# A nanobody against ovine interferon tau-1

The target is interferon tau-1, the pregnancy recognition signal of sheep (Ovis aries).

Target sequence: CYLSRKLMLDARENLKLLDRMNRLSPHSCLQDRKDFGLPQEMVEGDQLQKDQAFPVLYEMLQQSFNLFYTEHSSAAWDTTLLEQLCTGLQQQLDHLDTCRGQVMGEEDSELGNMDPIVTVKKYFQGIYDYLQEKGYSDCAWEIVRVEMMRALTVSTTLQKRLTKMGGDLNSP

Starting nanobody: EVQVVESGGGLVQPGGSLRLSCAASGFTSLGFHQAIAWYRQAPGNQHERVAIIMGKTYTRYPDSVKGRFTISRDNAKNTGYLQMNSLKSEDTAVYYCARIRYIGGPNSRKEYWGQGTQVTVSS

Predicted structure:
Amino acid sequence: CYLSRKLMLDARENLKLLDRMNRLSPHSCLQDRKDFGLPQEMVEGDQLQKDQAFPVLYEMLQQSFNLFYTEHSSAAWDTTLLEQLCTGLQQQLDHLDTCRGQVMGEEDSELGNMDPIVTVKKYFQGIYDYLQEKGYSDCAWEIVRVEMMRALTVSTTLQKRLTKMGGDLNSP
Amino acid sequence: EVQVVESGGGLVQPGGSLRLSCAASGFTSLGFHQAIAWYRQAPGNQHERVAIIMGKTYTRYPDSVKGRFTISRDNAKNTGYLQMNSLKSEDTAVYYCARIRYIGGPNSRKEYWGQGTQVTVSS
Repeated sequence: CYLSRKLMLDARENLKLLDRMNRLSPHSCLQDRKDFGLPQEMVEGDQLQKDQAFPVLYEMLQQSFNLFYTEHSSAAWDTTLLEQLCTGLQQQLDHLDTCRGQVMGEEDSELGNMDPIVTVKKYFQGIYDYLQEKGYSDCAWEIVRVEMMRALTVSTTLQKRLTKMGGDLNSP
Repeated sequence: EVQVVESGGGLVQPGGSLRLSCAASGFTSLGFHQAIAWYRQAPGNQHERVAIIMGKTYTRYPDSVKGRFTISRDNAKNTGYLQMNSLKSEDTAVYYCARIRYIGGPNSRKEYWGQGTQVTVSS
């Protein structure tokens, strides 16, 4: 199993795509700002064990894909950039799936109901609720775009940790 | 009035292959943000998802069919496909295609189901 340089390159490209999707001035949406409770300390801290780090990364990427793979998102963003982002997230998820059995033994993947996974799901549920509350307005989506840039940046930190933890990637 | 119609089922010997098709008519073209899934149900069993494709490359299969079944889509023809290889008697079931529209989040989706096509694997 290889958490390869390609996975990190895909992560960087997805962040560039999110940045390019900006359609509004930073000052246009100040009244719509919200703290979504990104679990940054949990993800970036050393407290996630090896068997928790991979499922957390997977869940963050899966939830990010689910957020943008919707008809409401299609109405909000440039079609070409959105499809490129969704495809890029799929590529990251496919890469992680090839590694899942080798990284997470069967004993380590009990039900997927670990507390860190639940925390990630609640974070994203808050984003879905916010968008619905705001009627999927352009400003609400811009606030979410910036938030997702934060979340995906945090996920690259977790990805780097997994790379350092596993001899799986390179064995010189 | 959306209609989803499966075809390609039939009787085949163990080790054989079949290709199922999932055509839709009525209103919905097969856009990037729509998914196609295949389910099966044998008598006395609950529905089991055997494949899903979302977007361009995201596919998932349960272990019971992984490596033997392949889902694909042709958006221009508004059609999905399930290639089933190395068929076993336990693959005998009615196979259903579902078209899934994701509206605003994981709890908000619309599903359109076909009537099913029988696949029988018997020597």

All structures and outcomes here are computed predictions, with no experimental measurement behind them. Numbering runs sequentially along each chain and follows no antibody scheme.

The starting design gathers its binding loops around target Y69, in a loop between helices. In CDR1, binder F32 and H33 lie against this tyrosine. In CDR2, binder M54 covers target F65 and Y69, binder Y58 rests on target Q90 and L93, and binder R60 pairs with target D94 and D97. In CDR3, binder R101 forms a salt bridge to target E71, while binder Y102 and I103 hydrogen-bond to the target, backbone to backbone.

Each round mutates the parent, meaning the best design so far.

## Round 1: M54F + G104D

M54F + G104D gives a predicted loss, so the starting design remains the parent. Binder F54 still touches target F65 and Y69 but lacks methionine's backbone hydrogen bond to target Q90. Where glycine only grazes the surface, binder D104 meets target H72 and hydrogen-bonds to target Y136. Next door, binder I103 loses its backbone bond to target H72. The lost backbone bonds may outweigh the additions, though neither mutation can be singled out.

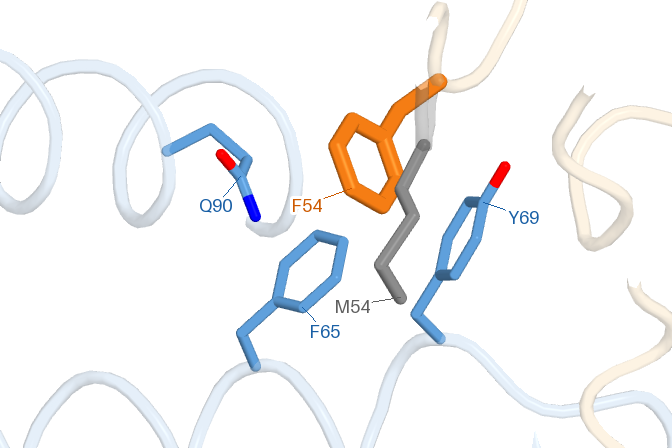
M54F beside target F65, Y69 and Q90, with the old side chain gray, the new one orange and target residues blue. These views use one predicted model apiece and draw its polar contacts as dashes; the text goes by what most predictions agree on, which may be fewer bonds.

## Round 2: Y102F + I103G

Y102F + I103G brings a large predicted loss and is discarded. In the parent, these residues pair with the target backbone at E71 and H72. The mutant cannot be placed reliably, so its contacts are unknown. Glycine may loosen the loop, or the missing tyrosine hydroxyl may matter.

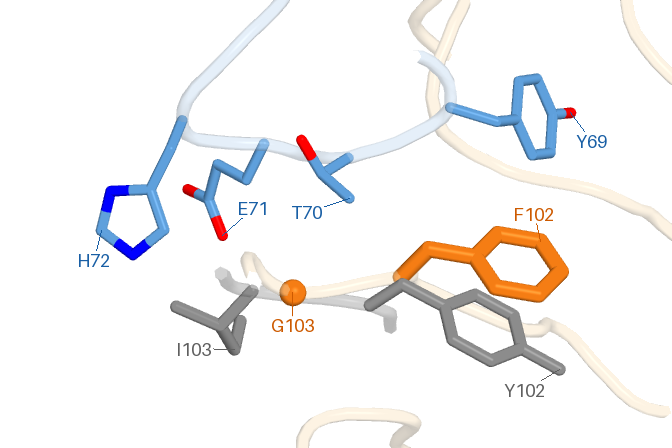
Y102F + I103G with target Y69, T70, E71 and H72.

## Round 3: H33F + M54R

H33F + M54R yields a predicted gain and becomes the parent. Binder F33 keeps histidine's contacts with target Y69, T70 and L82 and adds target S74, suggesting that a larger, less polar ring suits this partly hydrophobic patch. Binder R54 lies along target F65 and Y69, as methionine does, and hydrogen-bonds to target Q90 in place of the earlier backbone bond. Arginine offers both a hydrocarbon stem and a polar tip, but either mutation could account for the gain.

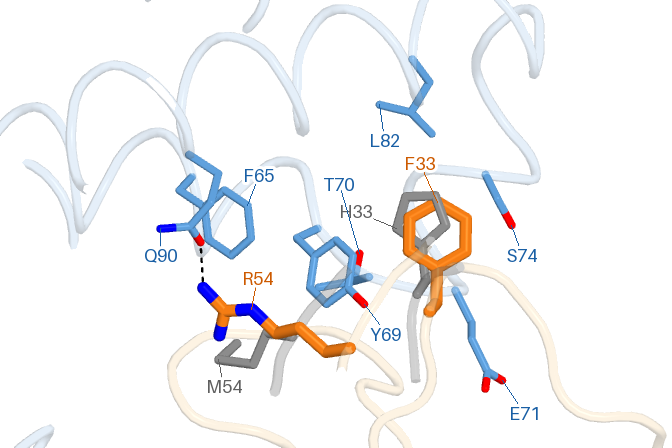
H33F + M54R among target F65, Y69, T70, S74, L82 and Q90.

## Round 4: Y58R

Binder Y58R produces a predicted gain and is carried forward. In the parent, the tyrosine simply leans on target Q90. With arginine the pose shifts, and the side chain runs along target Q90 and L93, hydrogen-bonds to the target's own Y58, and forms salt bridges with target D94 and D97. Placing a positive charge at this acidic patch is the likely benefit.

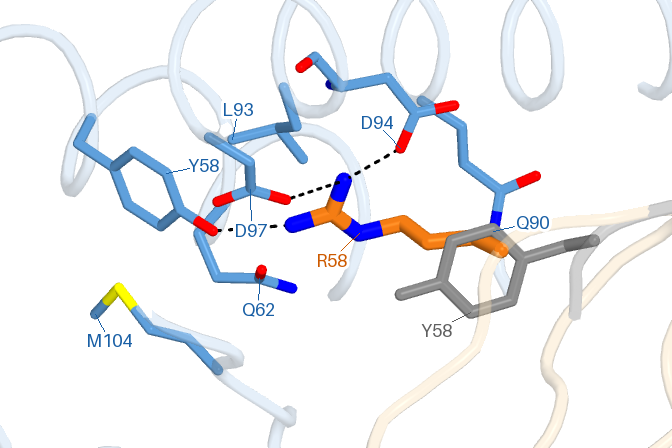
Binder Y58R with target Y58, Q90, L93, D94 and D97.

## Round 5: R58W

With R58W the result is a predicted loss, and the parent keeps arginine. Tryptophan touches target Q90 and donates a hydrogen bond to target D94, but arginine's salt bridges and its bond to target Y58 disappear as the pose moves. Bulk and a neutral donor appear to be poor substitutes for charge.

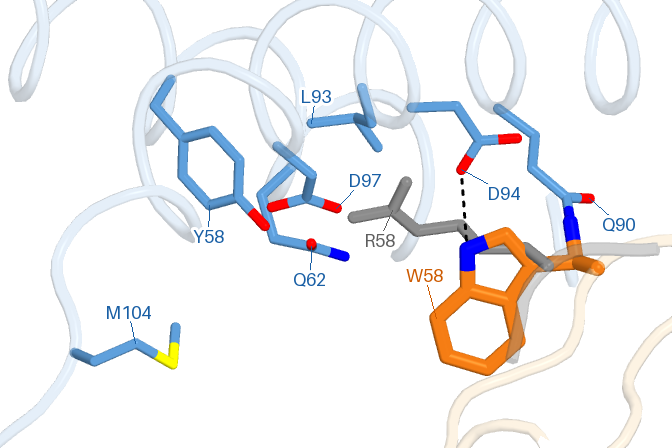
Binder R58W with target Y58, Q90, L93, D94 and D97.

## Round 6: R60K

R60K leaves the prediction essentially unchanged and is not adopted. Binder R60 bonds to target Y58 and D97, whereas lysine turns to the backbone of target V103 and forms a salt bridge with target E106. Binder R54 also picks up that glutamate. One acidic partner seems to compensate for another.

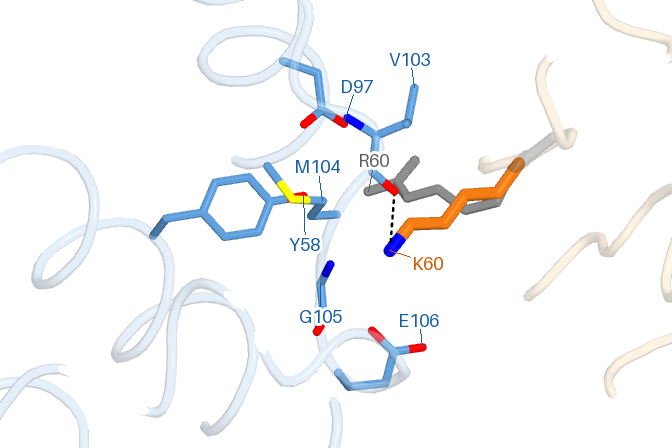
R60K near target Y58, D97, V103 and E106.

## Round 7: N107D

N107D makes no appreciable predicted difference, so the parent stands. Neither asparagine nor aspartate holds a lasting contact with the target. Elsewhere, binder R60 exchanges target D97 for D108, and binder D63 approaches the similarly charged target E107, apparently at little net cost.

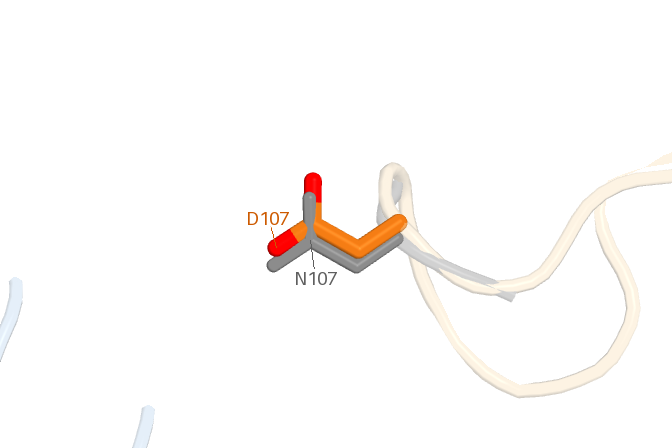
Binder N107D, with no target residue near enough to draw.

## Round 8: R58I

A predicted loss follows R58I, which is set aside. Isoleucine touches target F65 and Q90 in a shifted pose but cannot reproduce arginine's bonds to target Y58, D94 and D97. As with tryptophan, binder R54 also loses its backbone bond to target Q90. Aromatic and aliphatic side chains now both fall short at position 58, strengthening the case for reach and positive charge.

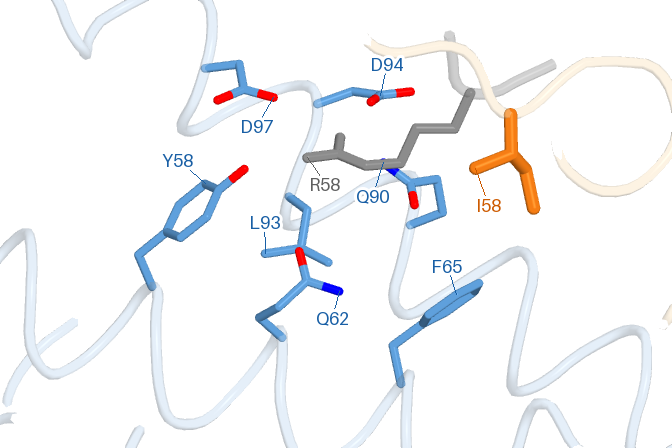
Binder R58I with target Y58, F65, Q90, D94 and D97.

## Round 9: R101K + K110E

R101K + K110E gives a slight predicted gain, and both mutations enter the parent. Binder K101 stays against target E71 but drops arginine's salt bridge to it. Binder position 110 has no persistent target contact before or after. The contacts do not explain the gain.

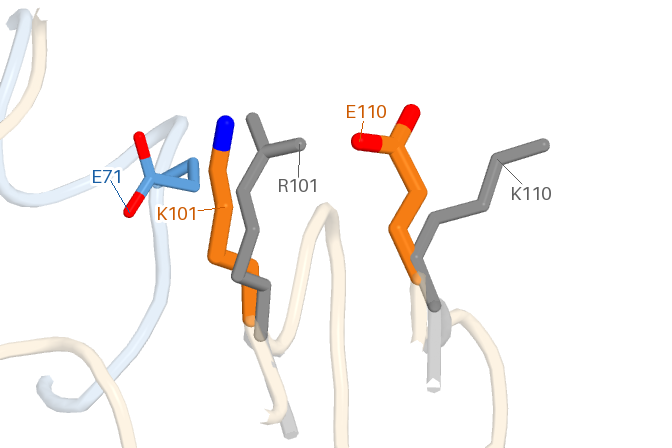
R101K + K110E with target E71.

## Round 10: R54T + I103H

The prediction for R54T + I103H is about level with the parent, which is retained. The shorter binder T54 gives up target F65, keeps target Y69, and supplements its backbone bond to target Q90 with a side-chain hydrogen bond. Binder H103 still touches target E71 but loses isoleucine's backbone pairing with target E71 and H72. These effects may offset each other, or each may be small.

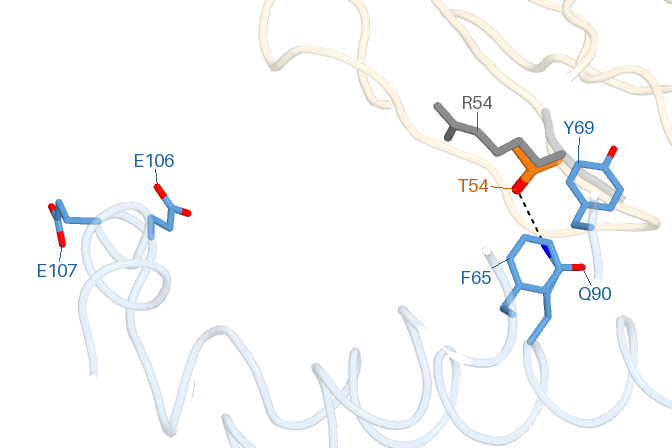
R54T with target F65, Y69 and Q90.

## Round 11: R54K + R58Y

R54K + R58Y leads to a predicted loss and is dropped. Binder K54 preserves arginine's contacts with target F65, Y69 and Q90. The restored binder Y58 hydrogen-bonds to target Q62 but forfeits the salt bridges from this position to target D94 and D97. Given round 4, R58Y is the likelier cause.

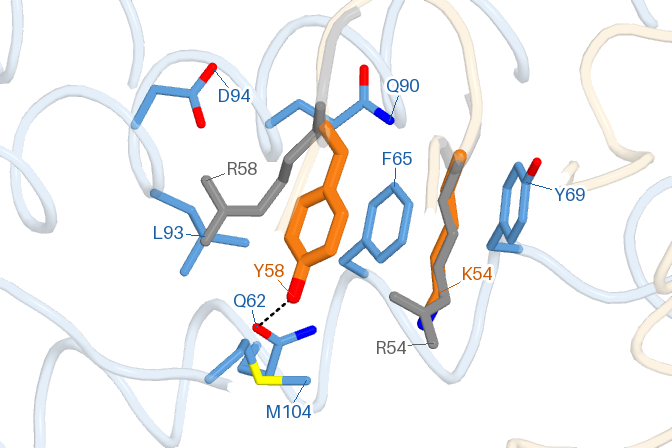
R54K + R58Y among target Q62, F65, Y69, Q90 and D94.

## Round 12: F33I + G105L

For F33I + G105L the predicted loss is large, and the parent is unchanged. Binder I33 contacts target Y69 and T70 but no longer reaches target S74, L82 or E83. Binder L105 presses against target Y128 and Q132, where glycine makes little contact, while binder I103 loses its packing against target E71 and H72. An underfilled patch, a crowded CDR3 or both could be responsible.

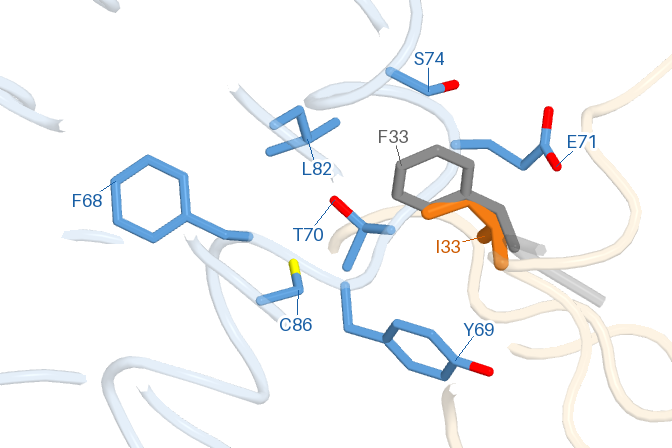
F33I with target Y69, T70, S74 and L82.

## Round 13: P106W

P106W is predicted to be roughly neutral, and proline stays. Binder P106 sits against target N66 and Y128. Tryptophan trades target Y128 for F65 and hydrogen-bonds to the backbone of target N66. The larger ring seems to relocate contact without improving the fit.

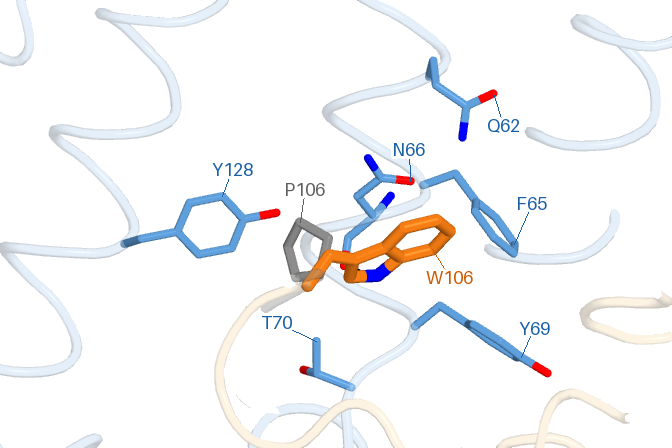
P106W near target F65, N66 and Y128.

## Round 14: R58Y + Y102F

R58Y + Y102F results in a large predicted loss and is not kept. Of arginine's partners, binder Y58 retains only target Q90. Binder F102 keeps target Y69 and the backbone bond to target E71 but releases target T70. The missing charge probably contributes, and the steeper fall than in round 11 suggests an added cost from Y102F, which is never tested alone.

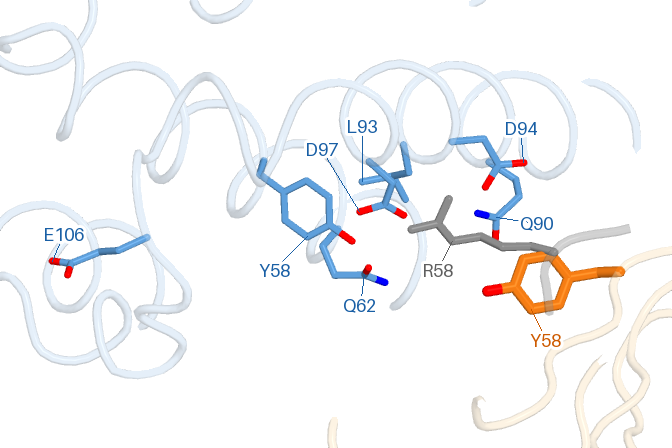
Binder R58Y with target Y58, Q90, L93, D94 and D97.

## The resulting design: H33F + M54R + Y58R + R101K + K110E

The best design overall is the parent from round 9. It shows a large predicted gain over the start, and its interface is modelled with confidence.

Final sequence: EVQVVESGGGLVQPGGSLRLSCAASGFTSLGFFQAIAWYRQAPGNQHERVAIIRGKTRTRYPDSVKGRFTISRDNAKNTGYLQMNSLKSEDTAVYYCARIKYIGGPNSREEYWGQGTQVTVSS

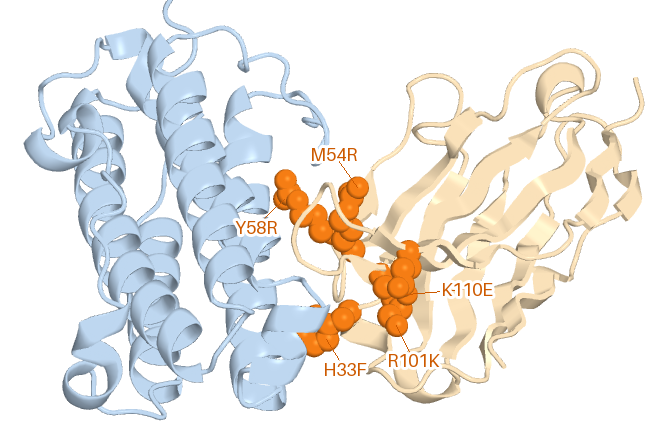
The whole final complex, with the target pale blue, the binder pale orange and side chains that differ from the start as orange spheres.

## What the predictions favor

The clearest preference is for arginine at binder position 58, long enough to lie along the target helix and charged to pair with target D94 and D97. Tyrosine, tryptophan and isoleucine each lower predicted binding by comparison. Nearby binder position 60 accepts arginine or lysine.

Around target Y69, the favored design places aromatic binder residues F32, F33 and Y102, with F33 extending toward target L82. The evidence here is less direct, since position 32 is never varied and the others change only in pairs. Binder position 54 bridges target Y69 and Q90, which arginine, lysine and threonine can all do. Binder Y102 and I103 pair with the target backbone at E71 and H72, although a design with H103 holds level without that residue's bonds. Binder positions 106 and 107 tolerate the substitutions tried.

Above all, the predictions argue against removing the charge at binder position 58. More tentatively, they disfavor losing the ring at 33 or the hydroxyl at 102, and introducing glycine at 103 or leucine at 105.